User: The site on YurZ, an alkylhydroperoxidase/carboxymuconolactone decarboxylase family protein from Micrococcales, mixes greasy side chains with arginines and aspartates. How can a minibinder cover the former without stranding the charges?

Target: MDHSERLRRLVLDVQPEDPPCASATPVSLDARTRCLVRFAALVAVDASSPSVRHEIDHAVSEGASAEDIVDVLEAIGPLVGRAKVVTAAPRVAIALGVDLDLLGEY

Starting binder: SEEEEEELDEELRREYEKLKDKGMGDIEKYIKKGIPMTKNLEDAIKEFKLSLKLFEQAENLKNAYNALEKIYEELKEEIEKAEEAAQ

Modelled complex:
């Protein structure tokens, strides 16, 4: 199915039936990339910490690095506003086990 | 003006101290009840404590306080859920 038909179905709010064999056909975005896109969307809407943590864990299970997660935050900051990034940062740090230099240690 | 910004920052620091005391008190009260901790509540407590530290080092106190306030509201929600689950 080409992208024009996929877009038409989204515009018309038509849910596709189950794909005939989704496992046999590679999707345009790989699983890691889709998880990162979902993570970015959750940050943009101020989703709860459990939702954000779940998507981070899912992204990591699909091969995303901690660096990838931070890159996403930095990339979307100018778009969603720094307030949303600041809100998300402690959630990301806890989910990734990152020890932030909070007291000017460095 | 710098005078207005300094007055806002001092107000935000006072609000920070109130929210810190309230949040730490809510946590202590929950722990004294002896109710088991849920995973979500454990994470909410860690996130709240981390957001307090981040406020103390922030350059933009308005953004840092807004973030802390949202994280505190989630902490309150997770406490309520954990108490409800224990009934």
């Amino acid at each position: 199915m080409d992208h024009s038909e996929r877009l038409r179905r989204l515009v018309l709010d038509v849910q596709p039936e189950d794909p005939p064999c989704a496992s046999a056909t590679p999707v345009s975005l790989d699983a890691r990339t889709r998880c990162l896109v979902r993570f970015a969307a959750l940050v943009a809407v101020d989703a709860s910490s459990p939702s954000v943590r779940h998507e981070i864990d899912h992204a990591v299970s699909e091969g995303a690095s901690a660096e990838d997660i931070v890159d996403v935050l930095e990339a979307i900051g100018p778009l969603v506003g720094r307030a949303k990034v600041v809100t998300a940062a402690p959630r990301v740090a806890i989910a990734l086990g990152v020890d932030l230099d909070l007291l000017g240690e460095y | 003006s710098e005078e207005e910004e300094e007055e806002l920052d001092e107000e935000l620091r006072r609000e920070y101290e109130k929210l810190k005391d309230k949040g730490m008190g809510d946590i202590e009260k929950y722990i004294k009840k002896g109710i088991p901790m849920t995973k979500n509540l454990e994470d909410a407590i860690k996130e709240f404590k981390l957001s307090l530290k981040l406020f103390e080092q922030a350059e933009n106190l308005k953004n840092a306080y807004n973030a802390l306030e949202k994280i505190y509201e989630e902490l309150k929600e997770e406490i309520e859920k954990a108490e409800e689950a224990a009934q």

Advisor: It needs both shape and charge to match. The binder's second and third helices face a largely helical surface, where target Pro90, Ile94 and Leu102 offer nonpolar packing, and Arg53, Arg82, Arg91 and Asp46 offer charge. All structures and binding changes here are computed predictions, not experimental observations. Each mutant carries substitutions in the template, the best binder so far.

User: True or false: p.Asn63Phe with p.Glu74Arg strengthens predicted binding.

Advisor: False; predicted binding is far weaker, with no reliable pose. In the template, Asn63 touches target Ala83, while Glu74 hydrogen-bonds to the target's Ser49 backbone and pairs with its Arg91. An arginine there might repel Arg91, though either substitution could be responsible.

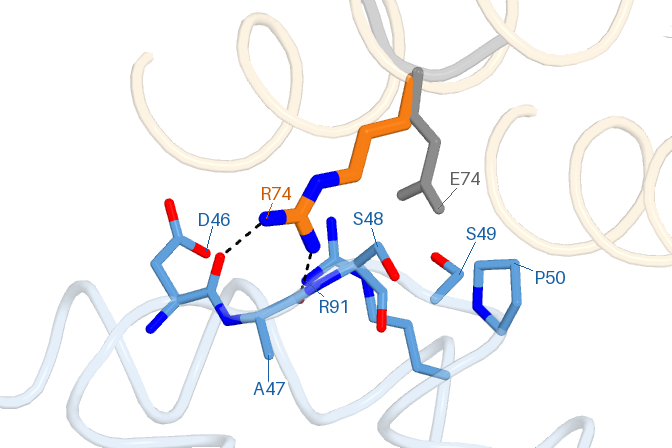
Binder p.Glu74Arg near target Ser49 and Arg91, with the old side chain gray, the new one orange and target residues blue. Dashes in these pictures mark polar contacts in a single prediction; only those that persist from model to model count as bonds in the text.

User: What's the predicted binding verdict on p.Lys39Glu?

Advisor: Unfavorable: much weaker binding, and no dependable placement. Binder Lys39 lies near the like-charged target Arg53, so an acid looks attractive on paper. The contacts don't explain the loss.

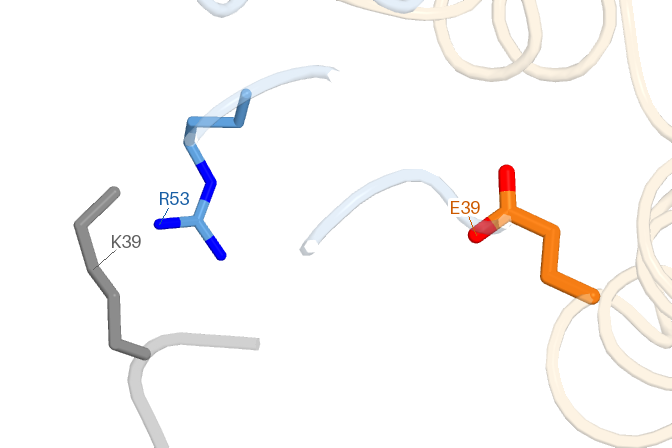
Binder p.Lys39Glu near target Arg53, overlaid on the template's pose.

User: Is the mutant with p.Gln57Val and p.Lys70Tyr predicted to bind more strongly?

Advisor: No, it appears to bind far more weakly, and its position is uncertain. Binder Gln57 hydrogen-bonds to the backbone of target Leu102 and Leu103, and binder Lys70 forms a salt bridge with target Asp46. Valine cannot supply those hydrogen bonds, nor tyrosine that charge, so either loss may matter.

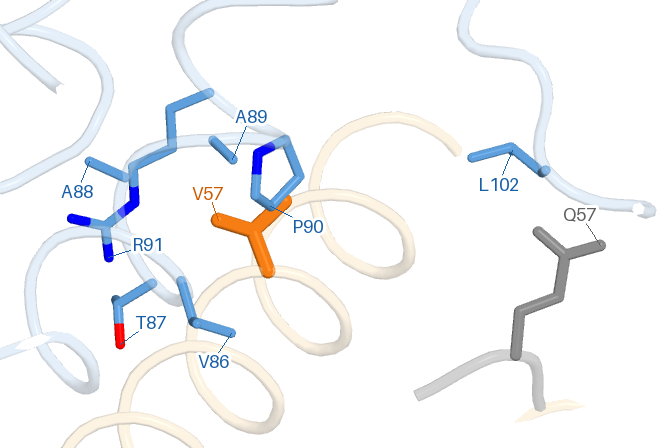
Binder p.Gln57Val with target Pro90 and Leu102, overlaid on the template's pose.

User: State how p.Lys39Val alters the modelled interaction.

Advisor: It is greatly diminished, with no trustworthy docking. Both a neutral and an acidic replacement remove the apparent repulsion with target Arg53, yet both fare badly. Lys39 may serve the binder in a way its contacts don't reveal.

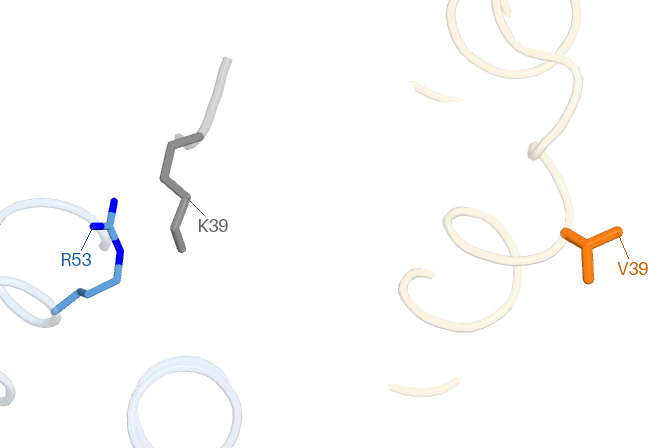
Binder p.Lys39Val near target Arg53, overlaid on the template's pose.

User: Tell me whether p.Asp43Glu gains or loses predicted affinity.

Advisor: It loses predicted affinity. Binder Asp43 rests against target Arg53 and forms a salt bridge with it; glutamate keeps only the packing. The extra methylene probably misplaces the charge without adding useful contact.

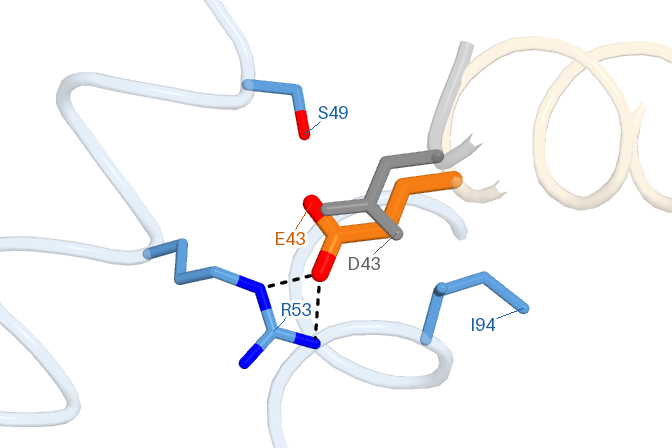
Binder p.Asp43Glu with target Ser49, Arg53 and Ile94.

User: Should we expect p.Leu54Asp with p.Glu74Ser to be a downgrade from the template?

Advisor: Yes, a severe predicted downgrade, with no settled pose. Binder Leu54 covers target Pro90 and Leu102, where burying a carboxylate would be costly. Serine at 74 also gives up the salt bridge to target Arg91. Their effects can't be separated.

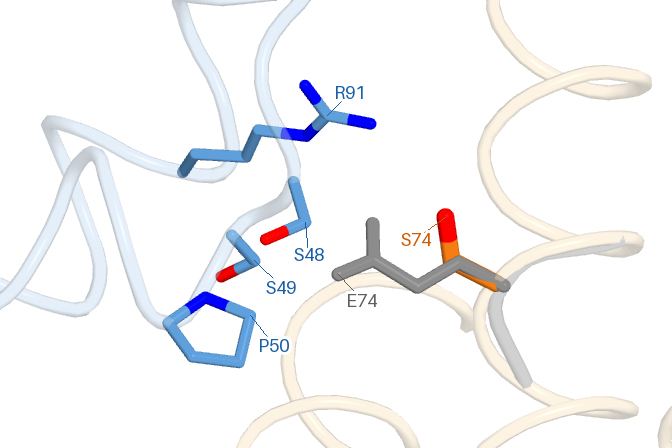
Binder p.Glu74Ser near target Ser49 and Arg91, overlaid on the template's pose.

User: True or false: p.Glu47Ser with p.Lys53Trp strengthens predicted binding.

Advisor: False; it weakens sharply, and the model cannot place the binder with confidence. Binder Glu47 hydrogen-bonds to target Ser49 and lies against Arg91 and Ile94, while binder Lys53 touches target Leu102. Serine may be too short, tryptophan too bulky, or both.

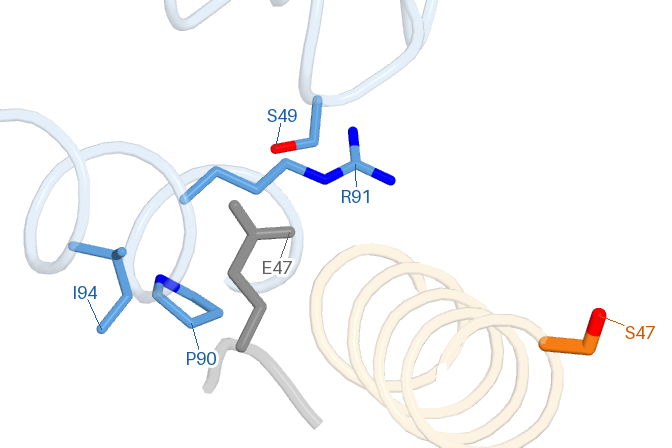
Binder p.Glu47Ser near target Ser49, Arg91 and Ile94, overlaid on the template's pose.

User: What's the computed verdict on p.Lys46Ile with p.Glu47Asp?

Advisor: Strongly unfavorable: weaker predicted binding and an unresolved pose. Both original side chains reach target Ile94. Isoleucine is shorter and branched, and aspartate keeps the charge but may fall short of target Ser49. Lost reach at either position is a plausible cause.

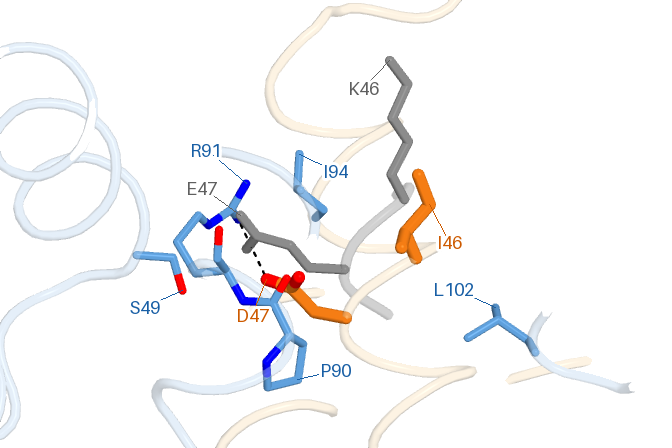
Binder p.Lys46Ile and p.Glu47Asp with target Ser49, Arg91 and Ile94.

User: Is the mutant with p.Asp43Tyr and p.Asn63Glu predicted to bind more strongly?

Advisor: Yes, it appears to, and it becomes the template. Binder Tyr43 gives up the salt bridge but lies against both target Arg53 and Ile94, as suits a broad aromatic ring. Binder Glu63 trades contact with target Ala83 for a salt bridge to Arg82. Binder Ile71 also shifts from target Pro90 to Arg91. Either substitution could drive the gain.

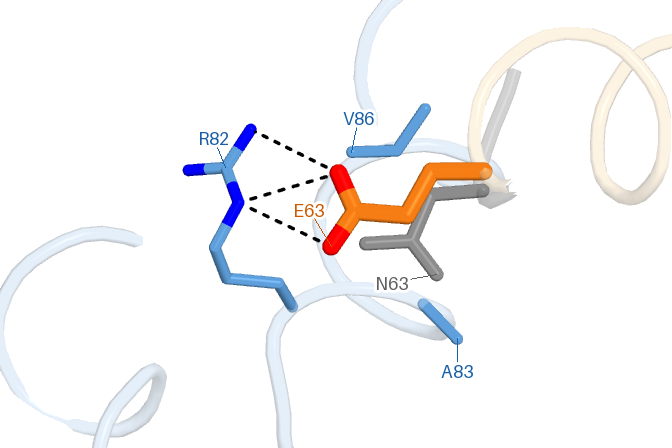
Binder p.Asn63Glu with target Arg82, Ala83 and Val86.

User: State how p.Glu47Tyr with p.Ala67Asn alters the modelled interaction.

Advisor: It is heavily diminished, leaving no credible arrangement. Tyrosine may not reproduce binder Glu47's hydrogen bond to target Ser49. Asparagine may crowd target Val86 and Thr87, against which the small binder Ala67 sits.

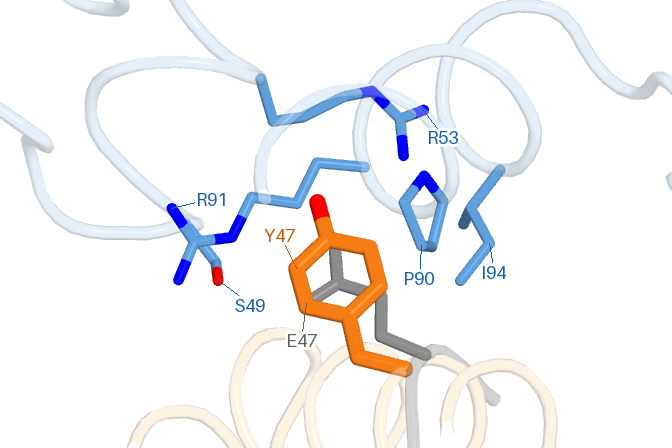
Binder p.Glu47Tyr with target Ser49, Arg91 and Ile94.

User: Does p.Asn40Leu with p.Gln57Trp gain or lose predicted affinity?

Advisor: It loses a great deal, and the predicted docking becomes unreliable. Binder Asn40 touches target Pro50 and hydrogen-bonds to Arg53, a bond leucine cannot make. Tryptophan may also be too large for binder Gln57's place beside target Leu102 and Leu103.

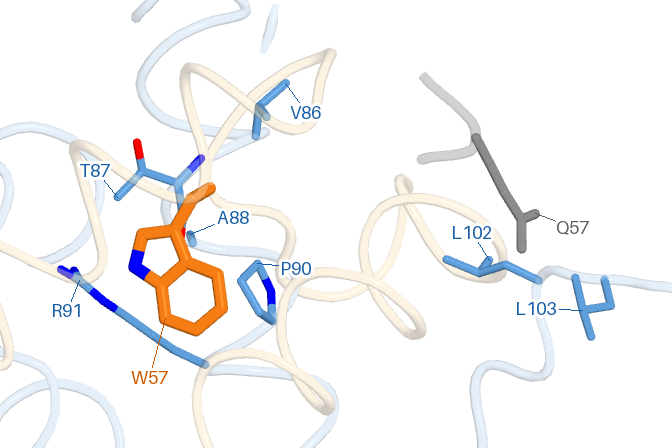
Binder p.Gln57Trp with target Leu102 and Leu103, overlaid on the template's pose.

User: Would p.Glu47Asp with p.Leu50Ile be a predicted downgrade?

Advisor: Yes, a large one, without a convincing pose. Binder Leu50 nestles among target Pro90, Ile94 and Leu100, and isoleucine's earlier branch may fit poorly. However, Asp47 appears in another poor mutant, so isoleucine can't be singled out.

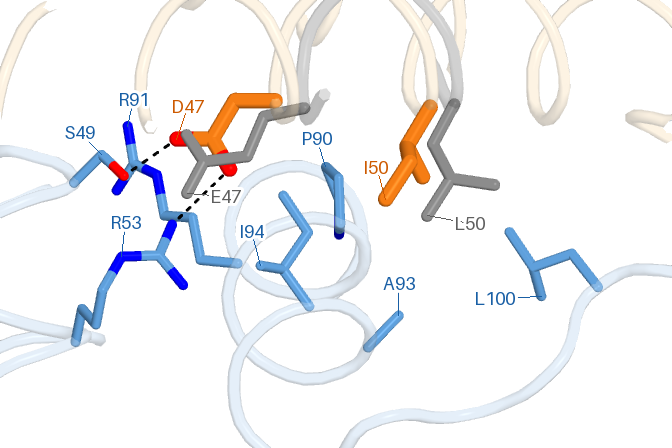
Binder p.Glu47Asp and p.Leu50Ile with target Ser49, Pro90, Ile94 and Leu100.

User: True or false: p.Ile31Lys strengthens predicted binding.

Advisor: True, predicted binding improves, and this mutant is the new template. Neither residue at this position in the binder's first helix makes steady contact with the target, and binder Gln57 even loses its hydrogen bond to the target's Leu102 backbone. The contacts don't account for the gain.

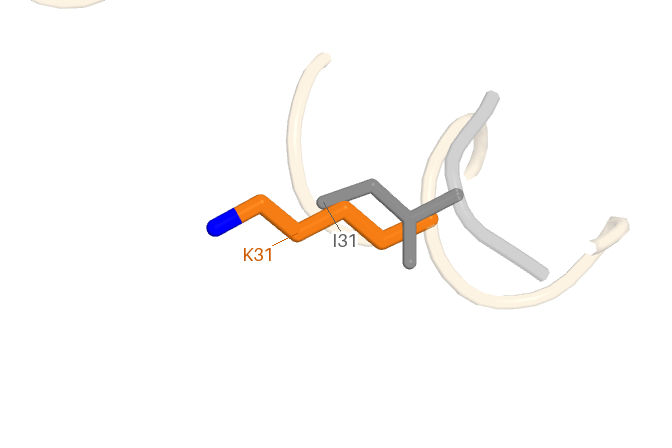
Binder p.Ile31Lys, with no target residue near enough to draw.

User: What's the predicted verdict on p.Ala67Tyr?

Advisor: Unfavorable: much weaker binding. The ring touches target Thr87 and Pro90 instead of Val86 and Thr87. Binder Glu47 gains a salt bridge to target Arg91, but binder Lys70 now approaches that like charge. Binder Glu63 loses its packing on target Arg82, and binder Glu74 its hydrogen bond to the target's Ser49 backbone. The bulk seems to unsettle the third helix.

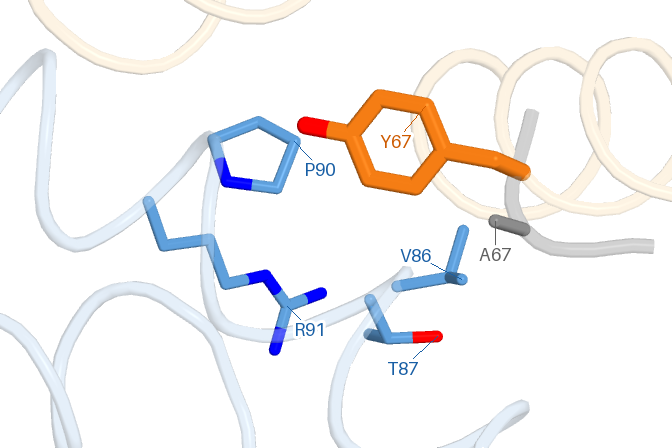
Binder p.Ala67Tyr with target Val86, Thr87, Pro90 and Arg91.

User: Is the mutant with p.Glu5Gln and p.Leu54Tyr predicted to bind more strongly?

Advisor: Yes, it appears stronger, and both substitutions join the template. Where Leu54 touches target Pro90 and Leu100, Tyr54 covers Ala89 and Pro90 and hydrogen-bonds to Asp99, matching a greasy patch with a polar rim. Binder Leu50 shifts from target Leu100 to Asp99 and Leu102, and binder Ser51 meets target Pro90. Binder position 5 has no steady target contact, so tyrosine is the likelier contributor, though it isn't tested alone.

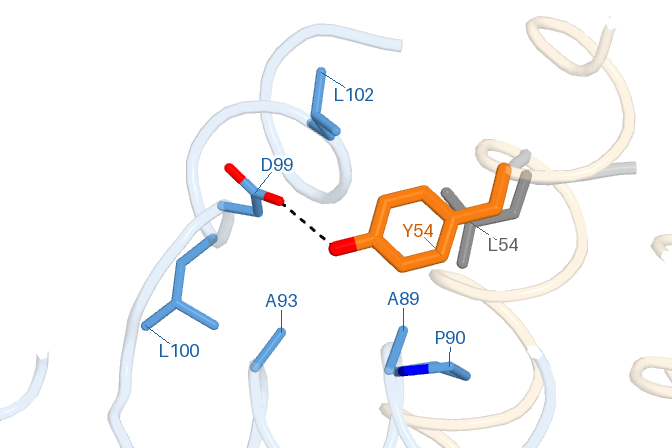
Binder p.Leu54Tyr with target Ala89, Pro90, Asp99 and Leu100.

User: State how p.Tyr43Asn with p.Glu74Val alters the modelled interaction.

Advisor: It is diminished. Binder Asn43 hydrogen-bonds to target Arg53 but lacks the ring's packing there and on Ile94. Binder Val74 only grazes target Ser49 and Arg91, losing a hydrogen bond and a salt bridge. Both may contribute.

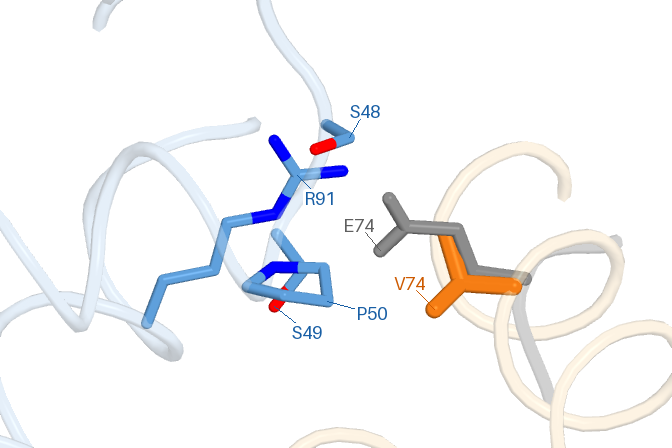
Binder p.Glu74Val with target Ser49 and Arg91.

User: Tell me whether p.Lys46Glu gains or loses predicted affinity.

Advisor: It loses substantially in the model. Lysine lies along target Ile94 and Leu103, whereas glutamate meets Ile94 and Leu100. Binder Glu47 gains a salt bridge with target Arg53, but binder Leu50 and Tyr54 both lose target Asp99. The added negative charge may disfavor that acidic stretch of the target.

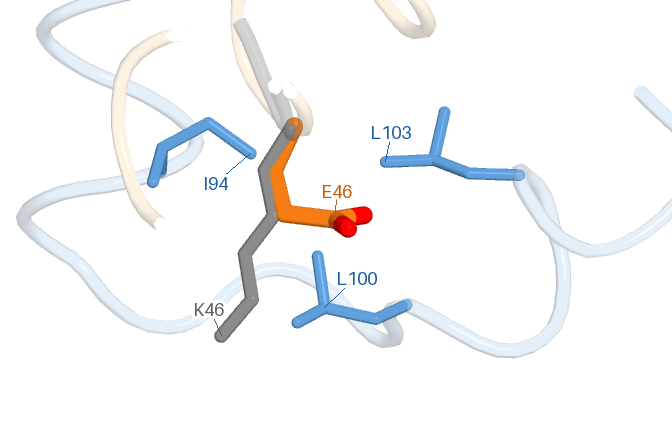
Binder p.Lys46Glu with target Ile94, Leu100 and Leu103.

User: Should p.Glu63Ser count as a predicted downgrade?

Advisor: Yes, a downgrade. Serine just brushes target Val86, giving up the packing and salt bridge with Arg82, and binder Leu50 loses target Asp99. Because this substitution stands alone, it suggests that Glu63's length and charge are useful.

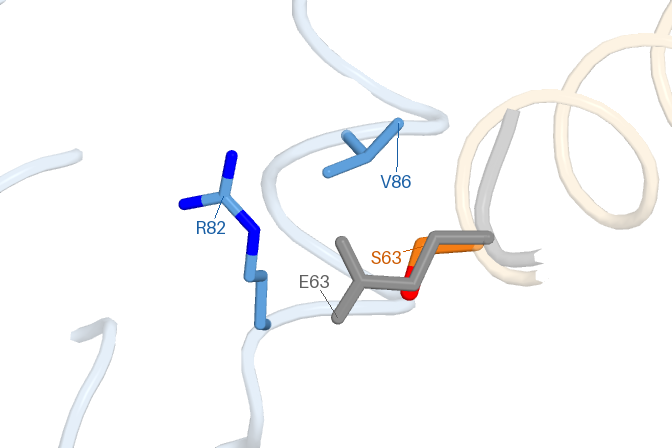
Binder p.Glu63Ser with target Arg82 and Val86.

User: True or false: p.Lys49Arg with p.Ala67Lys strengthens predicted binding.

Advisor: False; it falls steeply, and no pose is well supported. Binder Lys49 makes only glancing contact with target Leu103, while Ala67 fits against target Val86 and Thr87. Crowding by Lys67 would agree with the other enlargements there, although Arg49 may contribute.

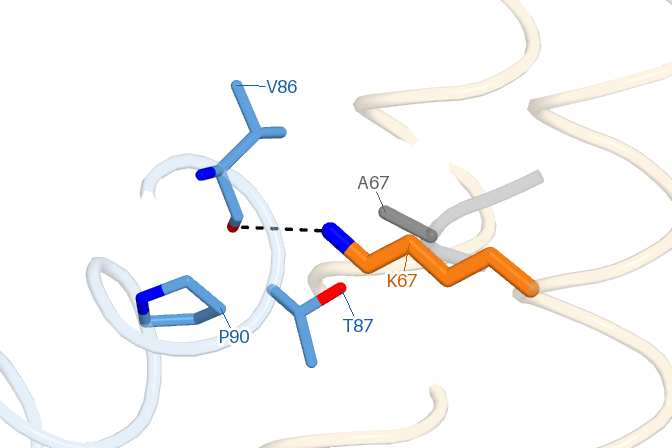
Binder p.Ala67Lys with target Val86, Thr87 and Pro90.

User: Which design is best overall, and what does this target want?

Advisor: The best carries p.Glu5Gln, p.Ile31Lys, p.Asp43Tyr, p.Leu54Tyr and p.Asn63Glu. It is predicted to bind far better than the start, with a confidently modelled interface.

Final binder: SEEEQEELDEELRREYEKLKDKGMGDIEKYKKKGIPMTKNLEYAIKEFKLSLKYFEQAENLKEAYNALEKIYEELKEEIEKAEEAAQ

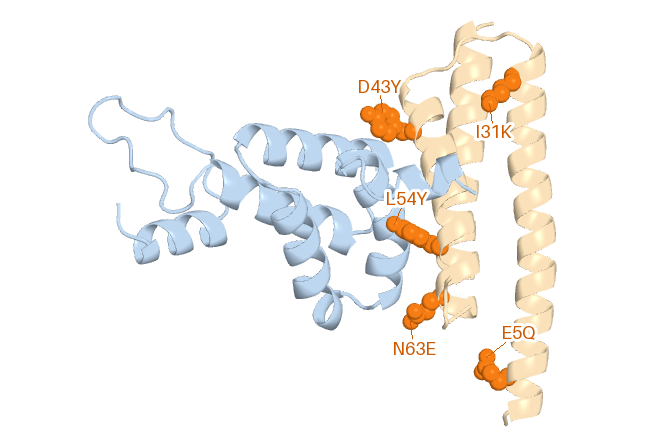
The final complex, with the target pale blue, the binder pale orange and side chains that differ from the start as orange spheres.

The predictions favor nonpolar packing in the middle, with binder Leu50, Tyr54 and Ile71 around target Pro90, and binder Tyr43 and the long Lys46 on target Ile94. Tyr54's hydroxyl also reaches target Asp99.

Around that, they favor polar side chains with the right reach: binder Asn40 for target Arg53, Glu47 for Ser49, Glu63 for Arg82, Lys70 for Asp46 and Glu74 for Arg91. Apart from Glu63, these are tested only in double mutants, so their individual value is less certain. Lysine is also preferred at binder positions 31 and 39, for reasons the contacts leave unclear.

They disfavor enlarging binder Ala67 against target Val86 and Thr87, placing an acid at binder position 46, and shortening the binder's interface glutamates.